# Side-chain replacements in a nanobody designed against Cas2

The target was CRISPR-associated endoribonuclease Cas2 from Thermoprotei: MFLITNIIKVKSIKNIVKKYLVVYDITDDKVRLKVSSILKDSGGTRIQYSAFILEVDEDILNEILLRIRRIIGSEKGKVVAIPLCKRDYERMITILHNYYLPREDEVVI

Starting nanobody, numbered sequentially along the chain: QVQLQESGGGLVQAGSSLRLACAATGSSISDYAMGWYRQAPGKQRGMVAIIFRTGGTEYADSVKGRFTISRDNAKNTVYLQMNSLKPEDTATYYCHAERVRIGAIVNGGDEYWGQGTQVTVSS

A model of the two together, with the target as the first chain:
Amino acid sequence: MFLITNIIKVKSIKNIVKKYLVVYDITDDKVRLKVSSILKDSGGTRIQYSAFILEVDEDILNEILLRIRRIIGSEKGKVVAIPLCKRDYERMITILHNYYLPREDEVVI
Amino acid sequence: QVQLQESGGGLVQAGSSLRLACAATGSSISDYAMGWYRQAPGKQRGMVAIIFRTGGTEYADSVKGRFTISRDNAKNTVYLQMNSLKPEDTATYYCHAERVRIGAIVNGGDEYWGQGTQVTVSS
Repeated sequence: MFLITNIIKVKSIKNIVKKYLVVYDITDDKVRLKVSSILKDSGGTRIQYSAFILEVDEDILNEILLRIRRIIGSEKGKVVAIPLCKRDYERMITILHNYYLPREDEVVI
Repeated sequence: QVQLQESGGGLVQAGSSLRLACAATGSSISDYAMGWYRQAPGKQRGMVAIIFRTGGTEYADSVKGRFTISRDNAKNTVYLQMNSLKPEDTATYYCHAERVRIGAIVNGGDEYWGQGTQVTVSS
């Protein structure tokens, strides 16, 4: 019973959905649009023009980041993904001043 | 460190099928996205197919519906089933392994290449 329980626990850790802050800085407009489309299509919530929150397990995050790496190709760009625990995410501080994010159905370059 | 060894290439007639295999050593491929790329003389190396550790796949438009990538993590091997081969598929085919590492401050991208196997499709 211990071995079965330990296997299930390890498997659950690998499949745990976590929040990830994904930020990017990509020069080419077409590449940047494709990257934002991947993040949006993956269920990401945009929090700034070049920043998304993803709620995925680690395997799906890995796939998303590798797809982004290939889309960037030889273009100038950087992508950072930071895991966020629930407590830190809930303590996010936001200040808005004449700043409007696009709605979920709008195209953003 | 991952070392990749391709096999299964050869000379075949158009319309034929081939199955390429890529045996990996040094590490388990379960942590990697595995792929096949090809390069014809005078052309740049291009993606043919990728299979991610989720099981998700991507294909180049020119091979969709004809080629199938698969992986067998227990045998540490990735395959490319190539059906309905065309002369345009003639190229050296390379196995590729890639991942992103957690905790890498500067660059977390790893990739490894095989030495390639020749596929020649005659009309």

All structures and binding effects here were predicted from computer-generated interfaces, not measured.

## Trial 1: F to R at position 52

The starting design served as the reference. Its F52, in CDR2, lay against target E63, L66 and R67. Relative to that reference, arginine here made a much poorer predicted binder. The variant could not be placed reliably, but losing the ring and bringing positive charge near target R67 probably both hurt.

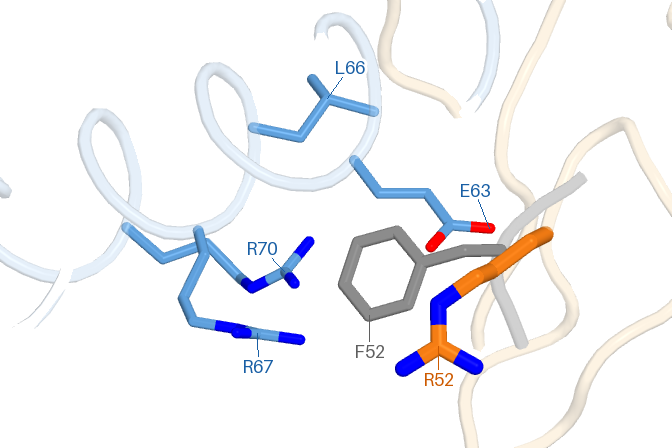
F to R at position 52 with target E63, L66, R67 and R70, showing the old side chain in gray, the new in orange and target residues in blue. Only one of the repeated predictions is pictured each time, with dashes for its possible hydrogen bonds; the text counts only contacts that most of the models share.

## Trial 2: E to F at position 58, V to A at 100, I to A at 102, A to G at 104

Binder E58 formed salt bridges with target R67 and R70. V100 touched target N62, L65 and L66, with a backbone hydrogen bond to N62. I102 met the target's own E58, while A104 had no lasting partner.

What these replacements did, basically, was sharply reduce predicted binding. No dependable complex emerged. Lost charge pairing and reduced hydrophobic bulk were both plausible causes.

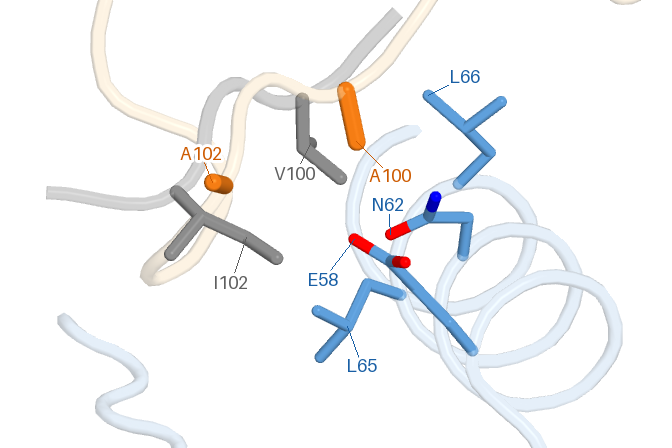
V to A at position 100 and I to A at 102, with target E58, N62, L65 and L66.

## Trial 3: E to H at position 58

This replacement changed only the binder glutamate that paired with target R67 and R70. In silico, it lowered affinity. The binding geometry was uncertain, but a mostly neutral histidine presumably could not stand in for a carboxylate facing arginines.

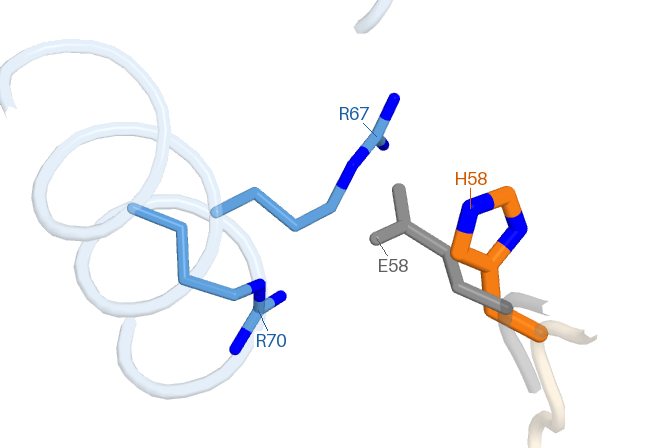
E to H at position 58, with target R67 and R70.

## Trial 4: D to T at position 31, E to F at 58, V to A at 100, I to A at 102

Binder D31, in CDR1, had no persistent target contact. The other replacements repeated those of trial 2, affecting the salt bridges and the CDR3 contacts around target L66 and E58.

The set made a far weaker predicted binder than the reference, again without a reliable placement. The shared replacements were the likeliest cause, though none could be singled out.

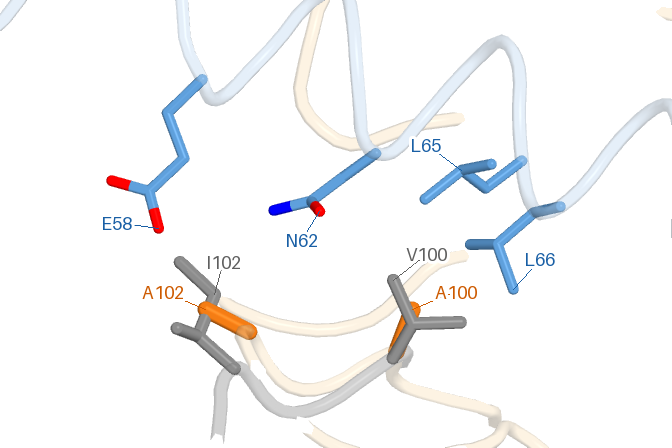
V to A at position 100 and I to A at 102, beside target E58, N62, L65 and L66.

## Trial 5: V to L at position 100

Binder V100 rested on target N62, L65 and L66. What leucine did was boost predicted binding, and this variant became the reference.

L100 kept the L65 and L66 contacts and reached target R69, while the N62 contact and backbone hydrogen bond disappeared. The longer side chain probably covered the hydrophobic leucine patch well enough to outweigh that loss.

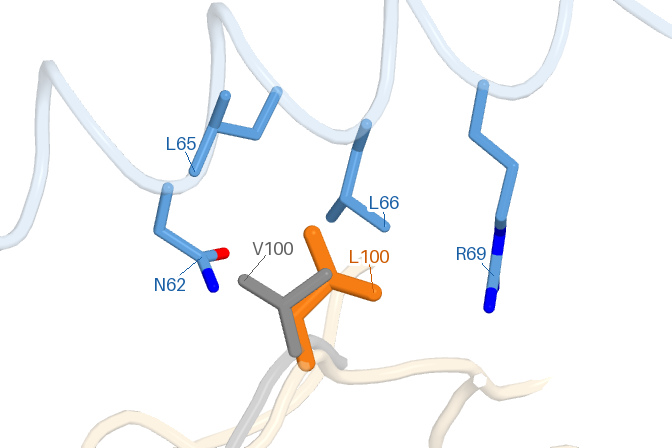
V to L at position 100, with target N62, L65, L66 and R69.

## Trial 6: T to S at position 54, T to V at 57

Binder T54 touched target D59 and I60 and hydrogen-bonded to E63, while T57 only grazed target R67. In silico, the pair raised affinity, and both replacements joined L100 in the reference.

S54 kept the D59 contact and the hydrogen bond but lost I60. V57 still only grazed R67. These contacts did not explain the gain or show which replacement supplied it.

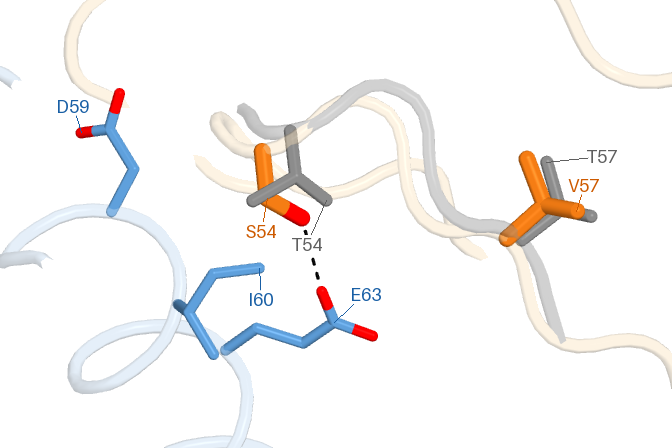
T to S at position 54 and T to V at 57, with target D59, I60 and E63.

## Trial 7: F to L at position 52, S to N at 54, G to P at 56, E to D at 98

Binder F52 covered target E63, L66 and R67. S54 hydrogen-bonded to E63, which G56 brushed, and E98 touched target L66 and paired with R69.

Relative to the reference, these replacements made a much poorer predicted binder, with no trustworthy arrangement on the target. Ring loss, a stiffened loop or a shorter acid could each have contributed.

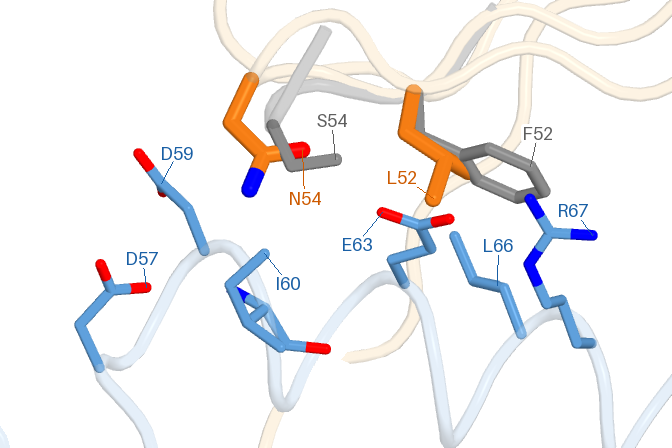
F to L at position 52 and S to N at 54, laid onto the earlier design's pose, with target D57, D59, I60, E63, L66 and R67.

## Trial 8: S to D at position 54

Binder S54 sat against target D59 and donated a hydrogen bond to E63. The effect of aspartate was to reduce predicted binding.

D54 touched both residues, but the hydrogen bond was gone and its negative charge sat close to E63. Swapping a donor for a repelling charge probably explained the decline.

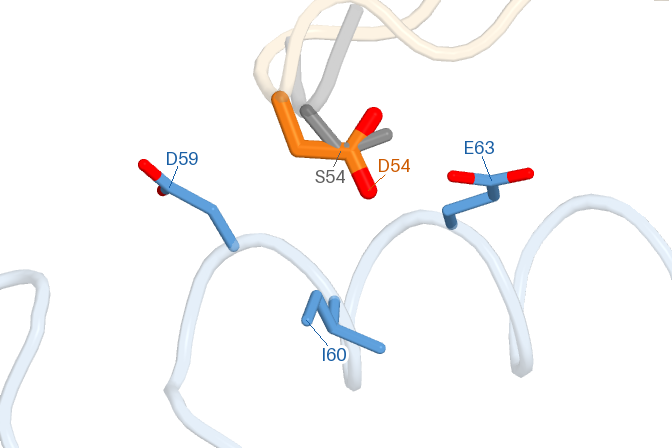
S to D at position 54, with target D59, I60 and E63.

## Trial 9: S to E at position 54, V to I at 57, L to Y at 100, G to K at 109

Binder S54 bonded to target E63, and L100 rested on L65 and L66. V57 and G109 lightly touched target R67 and R69, respectively.

In silico, the combination greatly lowered affinity. Its placement was unresolved, though E54 near target acids and K109 near an arginine both risked repulsion, and Y100 may have been too bulky.

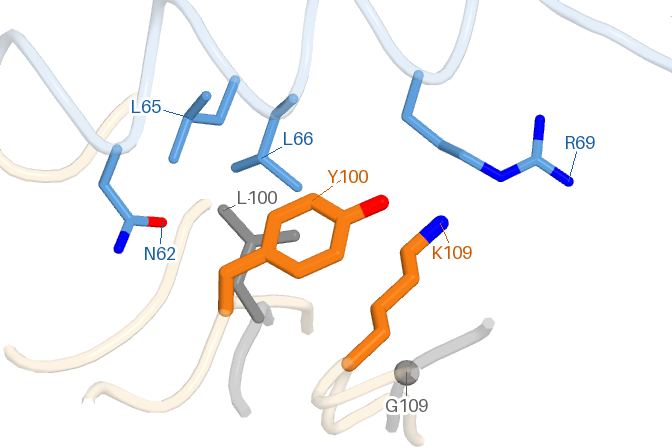
L to Y at position 100 and G to K at 109, with target N62, L65, L66 and R69.

## Trial 10: G to I at position 56, R to K at 99

Binder G56 and R99 made only glancing contact with target E63 and R69, respectively. Relative to the reference, the pair made a far poorer predicted binder.

I56 now pressed against E63, K99 had no stable partner, and binder R53 gained packing against target D59. Those contacts did not readily explain so large a drop. Isoleucine may have strained a turn that needed glycine, or crowded the charged E63.

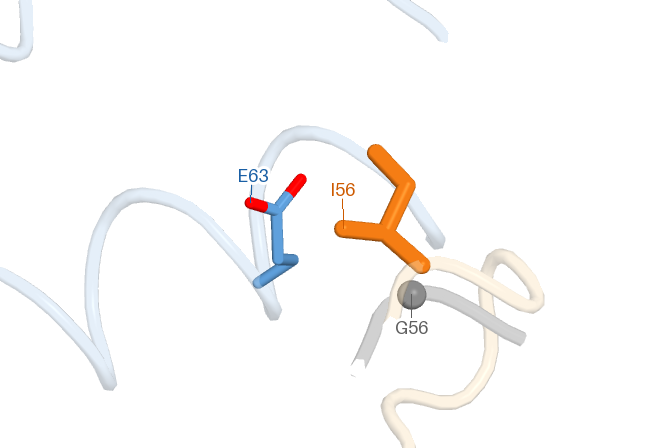
G to I at position 56, with target E63.

## Trial 11: S to V at position 54, E to S at 98, L to A at 100, G to N at 109

Binder S54 supplied the hydrogen bond to target E63, E98 the salt bridge to R69, and L100 the cover for L65 and L66. G109 skimmed R69.

What this set did was cut predicted binding severely. No reliable complex was found, probably because a hydroxyl, a charge and hydrophobic bulk all went at once.

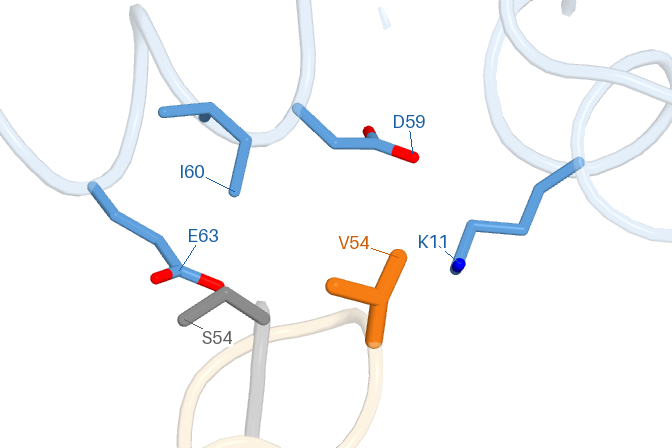
S to V at position 54, with target K11, D59, I60 and E63.

## Trial 12: F to Q at position 52

The binder's phenylalanine spanned target E63, L66 and R67. In silico, glutamine lowered affinity by a wide margin.

Q52 retained only E63, and binder S54 lost its hydrogen bond to that residue. This suggested that the ring both covered the helix and held the neighboring loop in position.

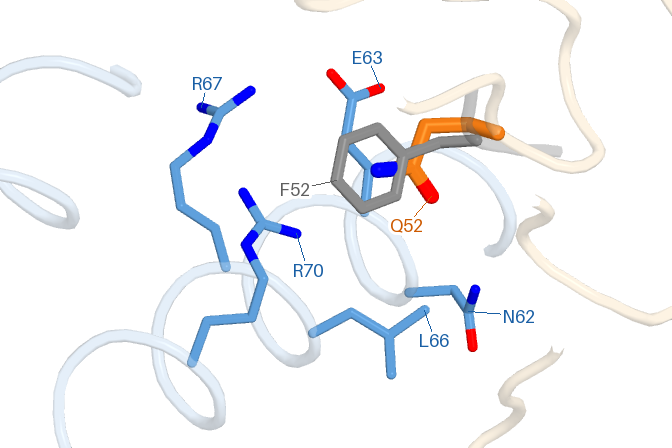
F to Q at position 52, with target N62, E63, L66, R67 and R70.

## Trial 13: F to L at position 52

This replacement from trial 7 now came alone, at the ring contacting target E63, L66 and R67. It made a much poorer predicted binder than the reference, with no convincing placement. Hydrophobicity alone was apparently insufficient, and the ring's broad, flat shape probably mattered.

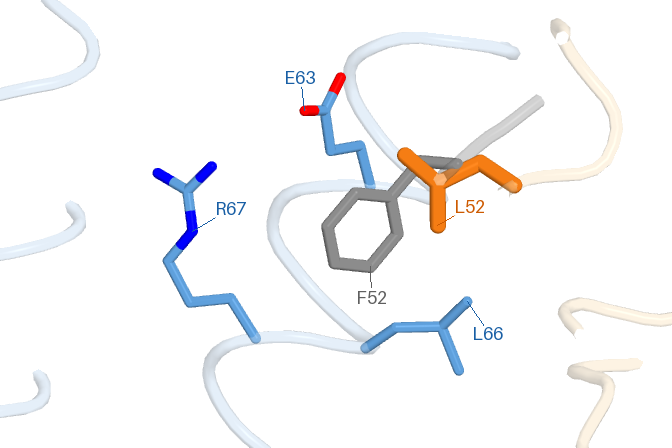
F to L at position 52, with target E63, L66 and R67.

## Trial 14: R to H at position 53, E to Q at 58

Binder R53 formed a salt bridge with target D59 and touched N62, while binder E58 paired with target R67. What the replacements did together was reduce predicted binding.

H53 still touched D59, and Q58 only brushed R67 and R70. Neither made a salt bridge, which probably accounted for the loss, though their shares could not be separated.

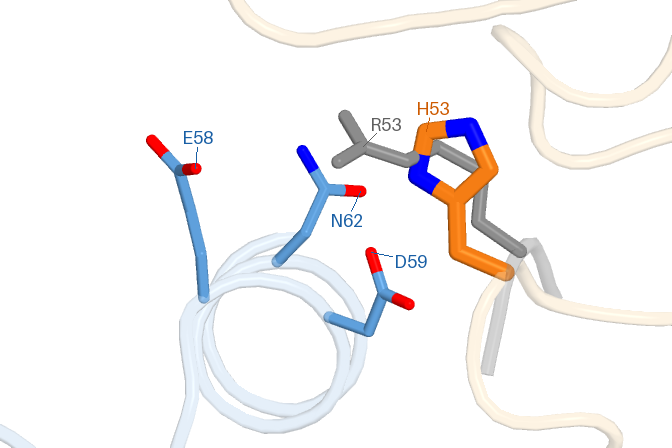
R to H at position 53, with target E58, D59 and N62.

## Trial 15: F to W at position 52, S to I at 54

Binder F52 and S54 both engaged target E63, with F52 also covering L66 and R67, and S54 touching D59. In silico, the pair lowered affinity steeply.

The model gave no dependable geometry. Tryptophan may have been too large, but isoleucine also removed the hydroxyl, so the ring could not be blamed alone.

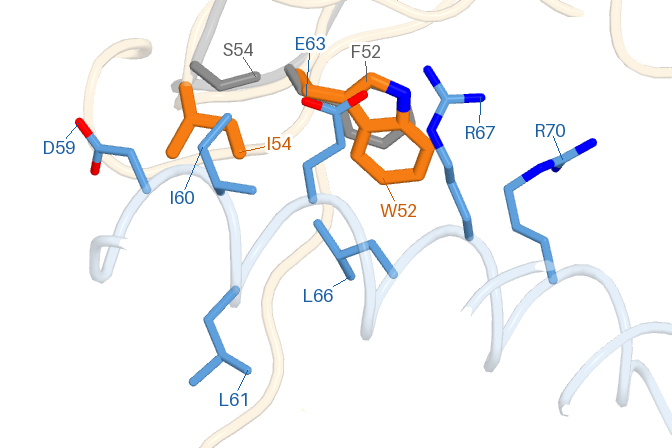
F to W at position 52 and S to I at 54, laid onto the earlier design's pose, with target D59, I60, L61, E63, L66, R67 and R70.

## Trial 16: S to M at position 54, G to E at 109

Binder S54 touched target D59 and bonded to E63, while G109 grazed R69. Relative to the reference, this pair made a far weaker predicted binder.

Its position on the target was uncertain. Methionine could not replace the hydrogen bond, and glutamate may have restricted CDR3, despite a charge that suited R69.

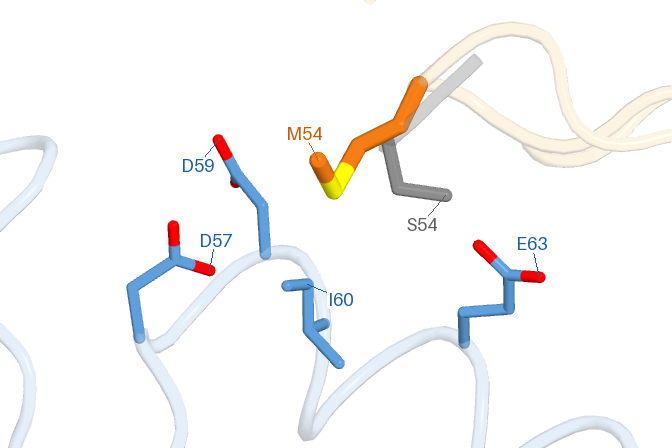
S to M at position 54, with target D57, D59, I60 and E63.

## Trial 17: F to Y at position 52, R to K at 53, S to T at 54, I to A at 102

Binder F52 lay across target E63, L66 and R67, and R53 paired with D59 and touched N62. S54 bonded to E63, and I102 by now only skimmed target E58. What the set did was boost predicted binding, making it the reference.

Y52 kept the ring's contacts, and K53 lay against D59 with the salt bridge intact. The restored T54 regained I60 while still bonding to E63, and A102 had no lasting contact. Preserving ring, charge and hydroxyl probably allowed a better fit, but no single replacement could take the credit.

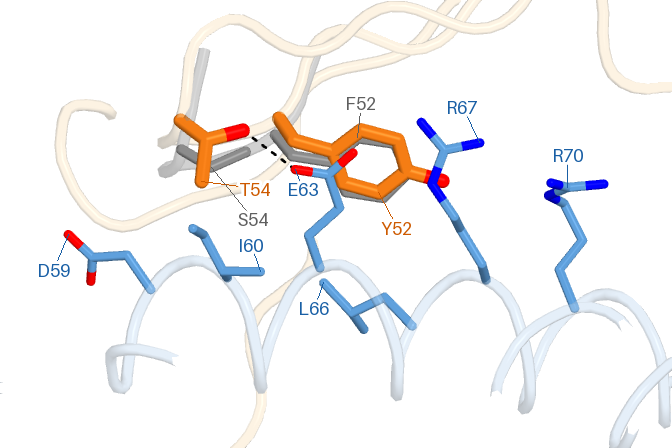
F to Y at position 52 and S to T at 54, with target D59, I60, E63, L66, R67 and R70.

## Trial 18: A to S at position 33, G to D at 108

Binder A33 and G108 made slight contact with target L66 and R69, respectively. In silico, these replacements lowered affinity, so the reference stayed.

S33 still brushed L66, while D108 found no stable partner, not even R69. The contacts left the decline largely unexplained, although a hydroxyl beside leucine or the loss of a flexible glycine may have contributed.

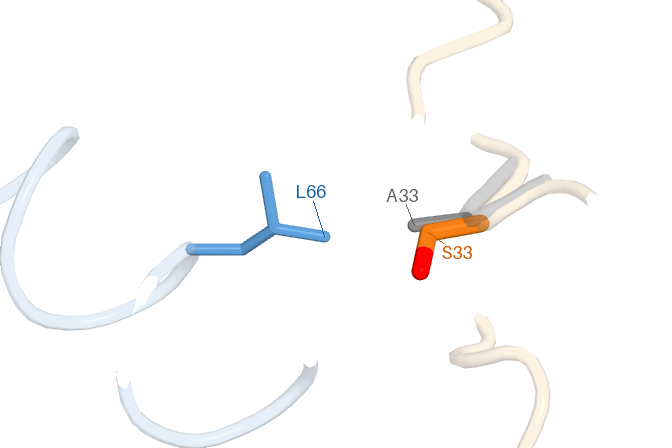
A to S at position 33, with target L66.

## The best design and what Cas2 wants from a binder

The best design came from trial 17: QVQLQESGGGLVQAGSSLRLACAATGSSISDYAMGWYRQAPGKQRGMVAIIYKTGGVEYADSVKGRFTISRDNAKNTVYLQMNSLKPEDTATYYCHAERLRAGAIVNGGDEYWGQGTQVTVSS

It differed from the start at Y52, K53, V57, L100 and A102. It was predicted to bind far better, with moderate confidence in its modelled interface.

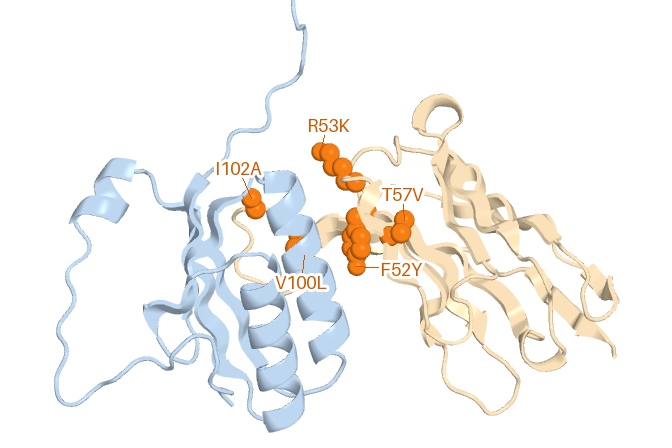
The whole final complex, with the target in pale blue, the binder in pale orange and side chains that differ from the start as orange spheres.

The predictions favored a binder that covered the hydrophobic middle of the target's helical surface from D59 to R70 and matched the charges around it. Binder position 52 needed a phenylalanine or tyrosine ring across target E63, L66 and R67. Leucine at 100 suited target L65 and L66, and binder I50 lay against target R70.

At the acidic end, the favored designs had arginine or lysine at 53 for target D59, and serine or threonine at 54 to hydrogen-bond with E63. At the basic end, they kept binder E58 for target R67 and R70, and binder E98 for R69. A large side chain at 102 appeared dispensable.

The clearest things to avoid were a nonaromatic residue at 52, an acid at 54 and loss of the negative charge at 58. Variants that replaced binder glycines 56, 108 or 109 also had weaker predicted binding, but always carried other replacements, so the case for keeping those glycines remained tentative.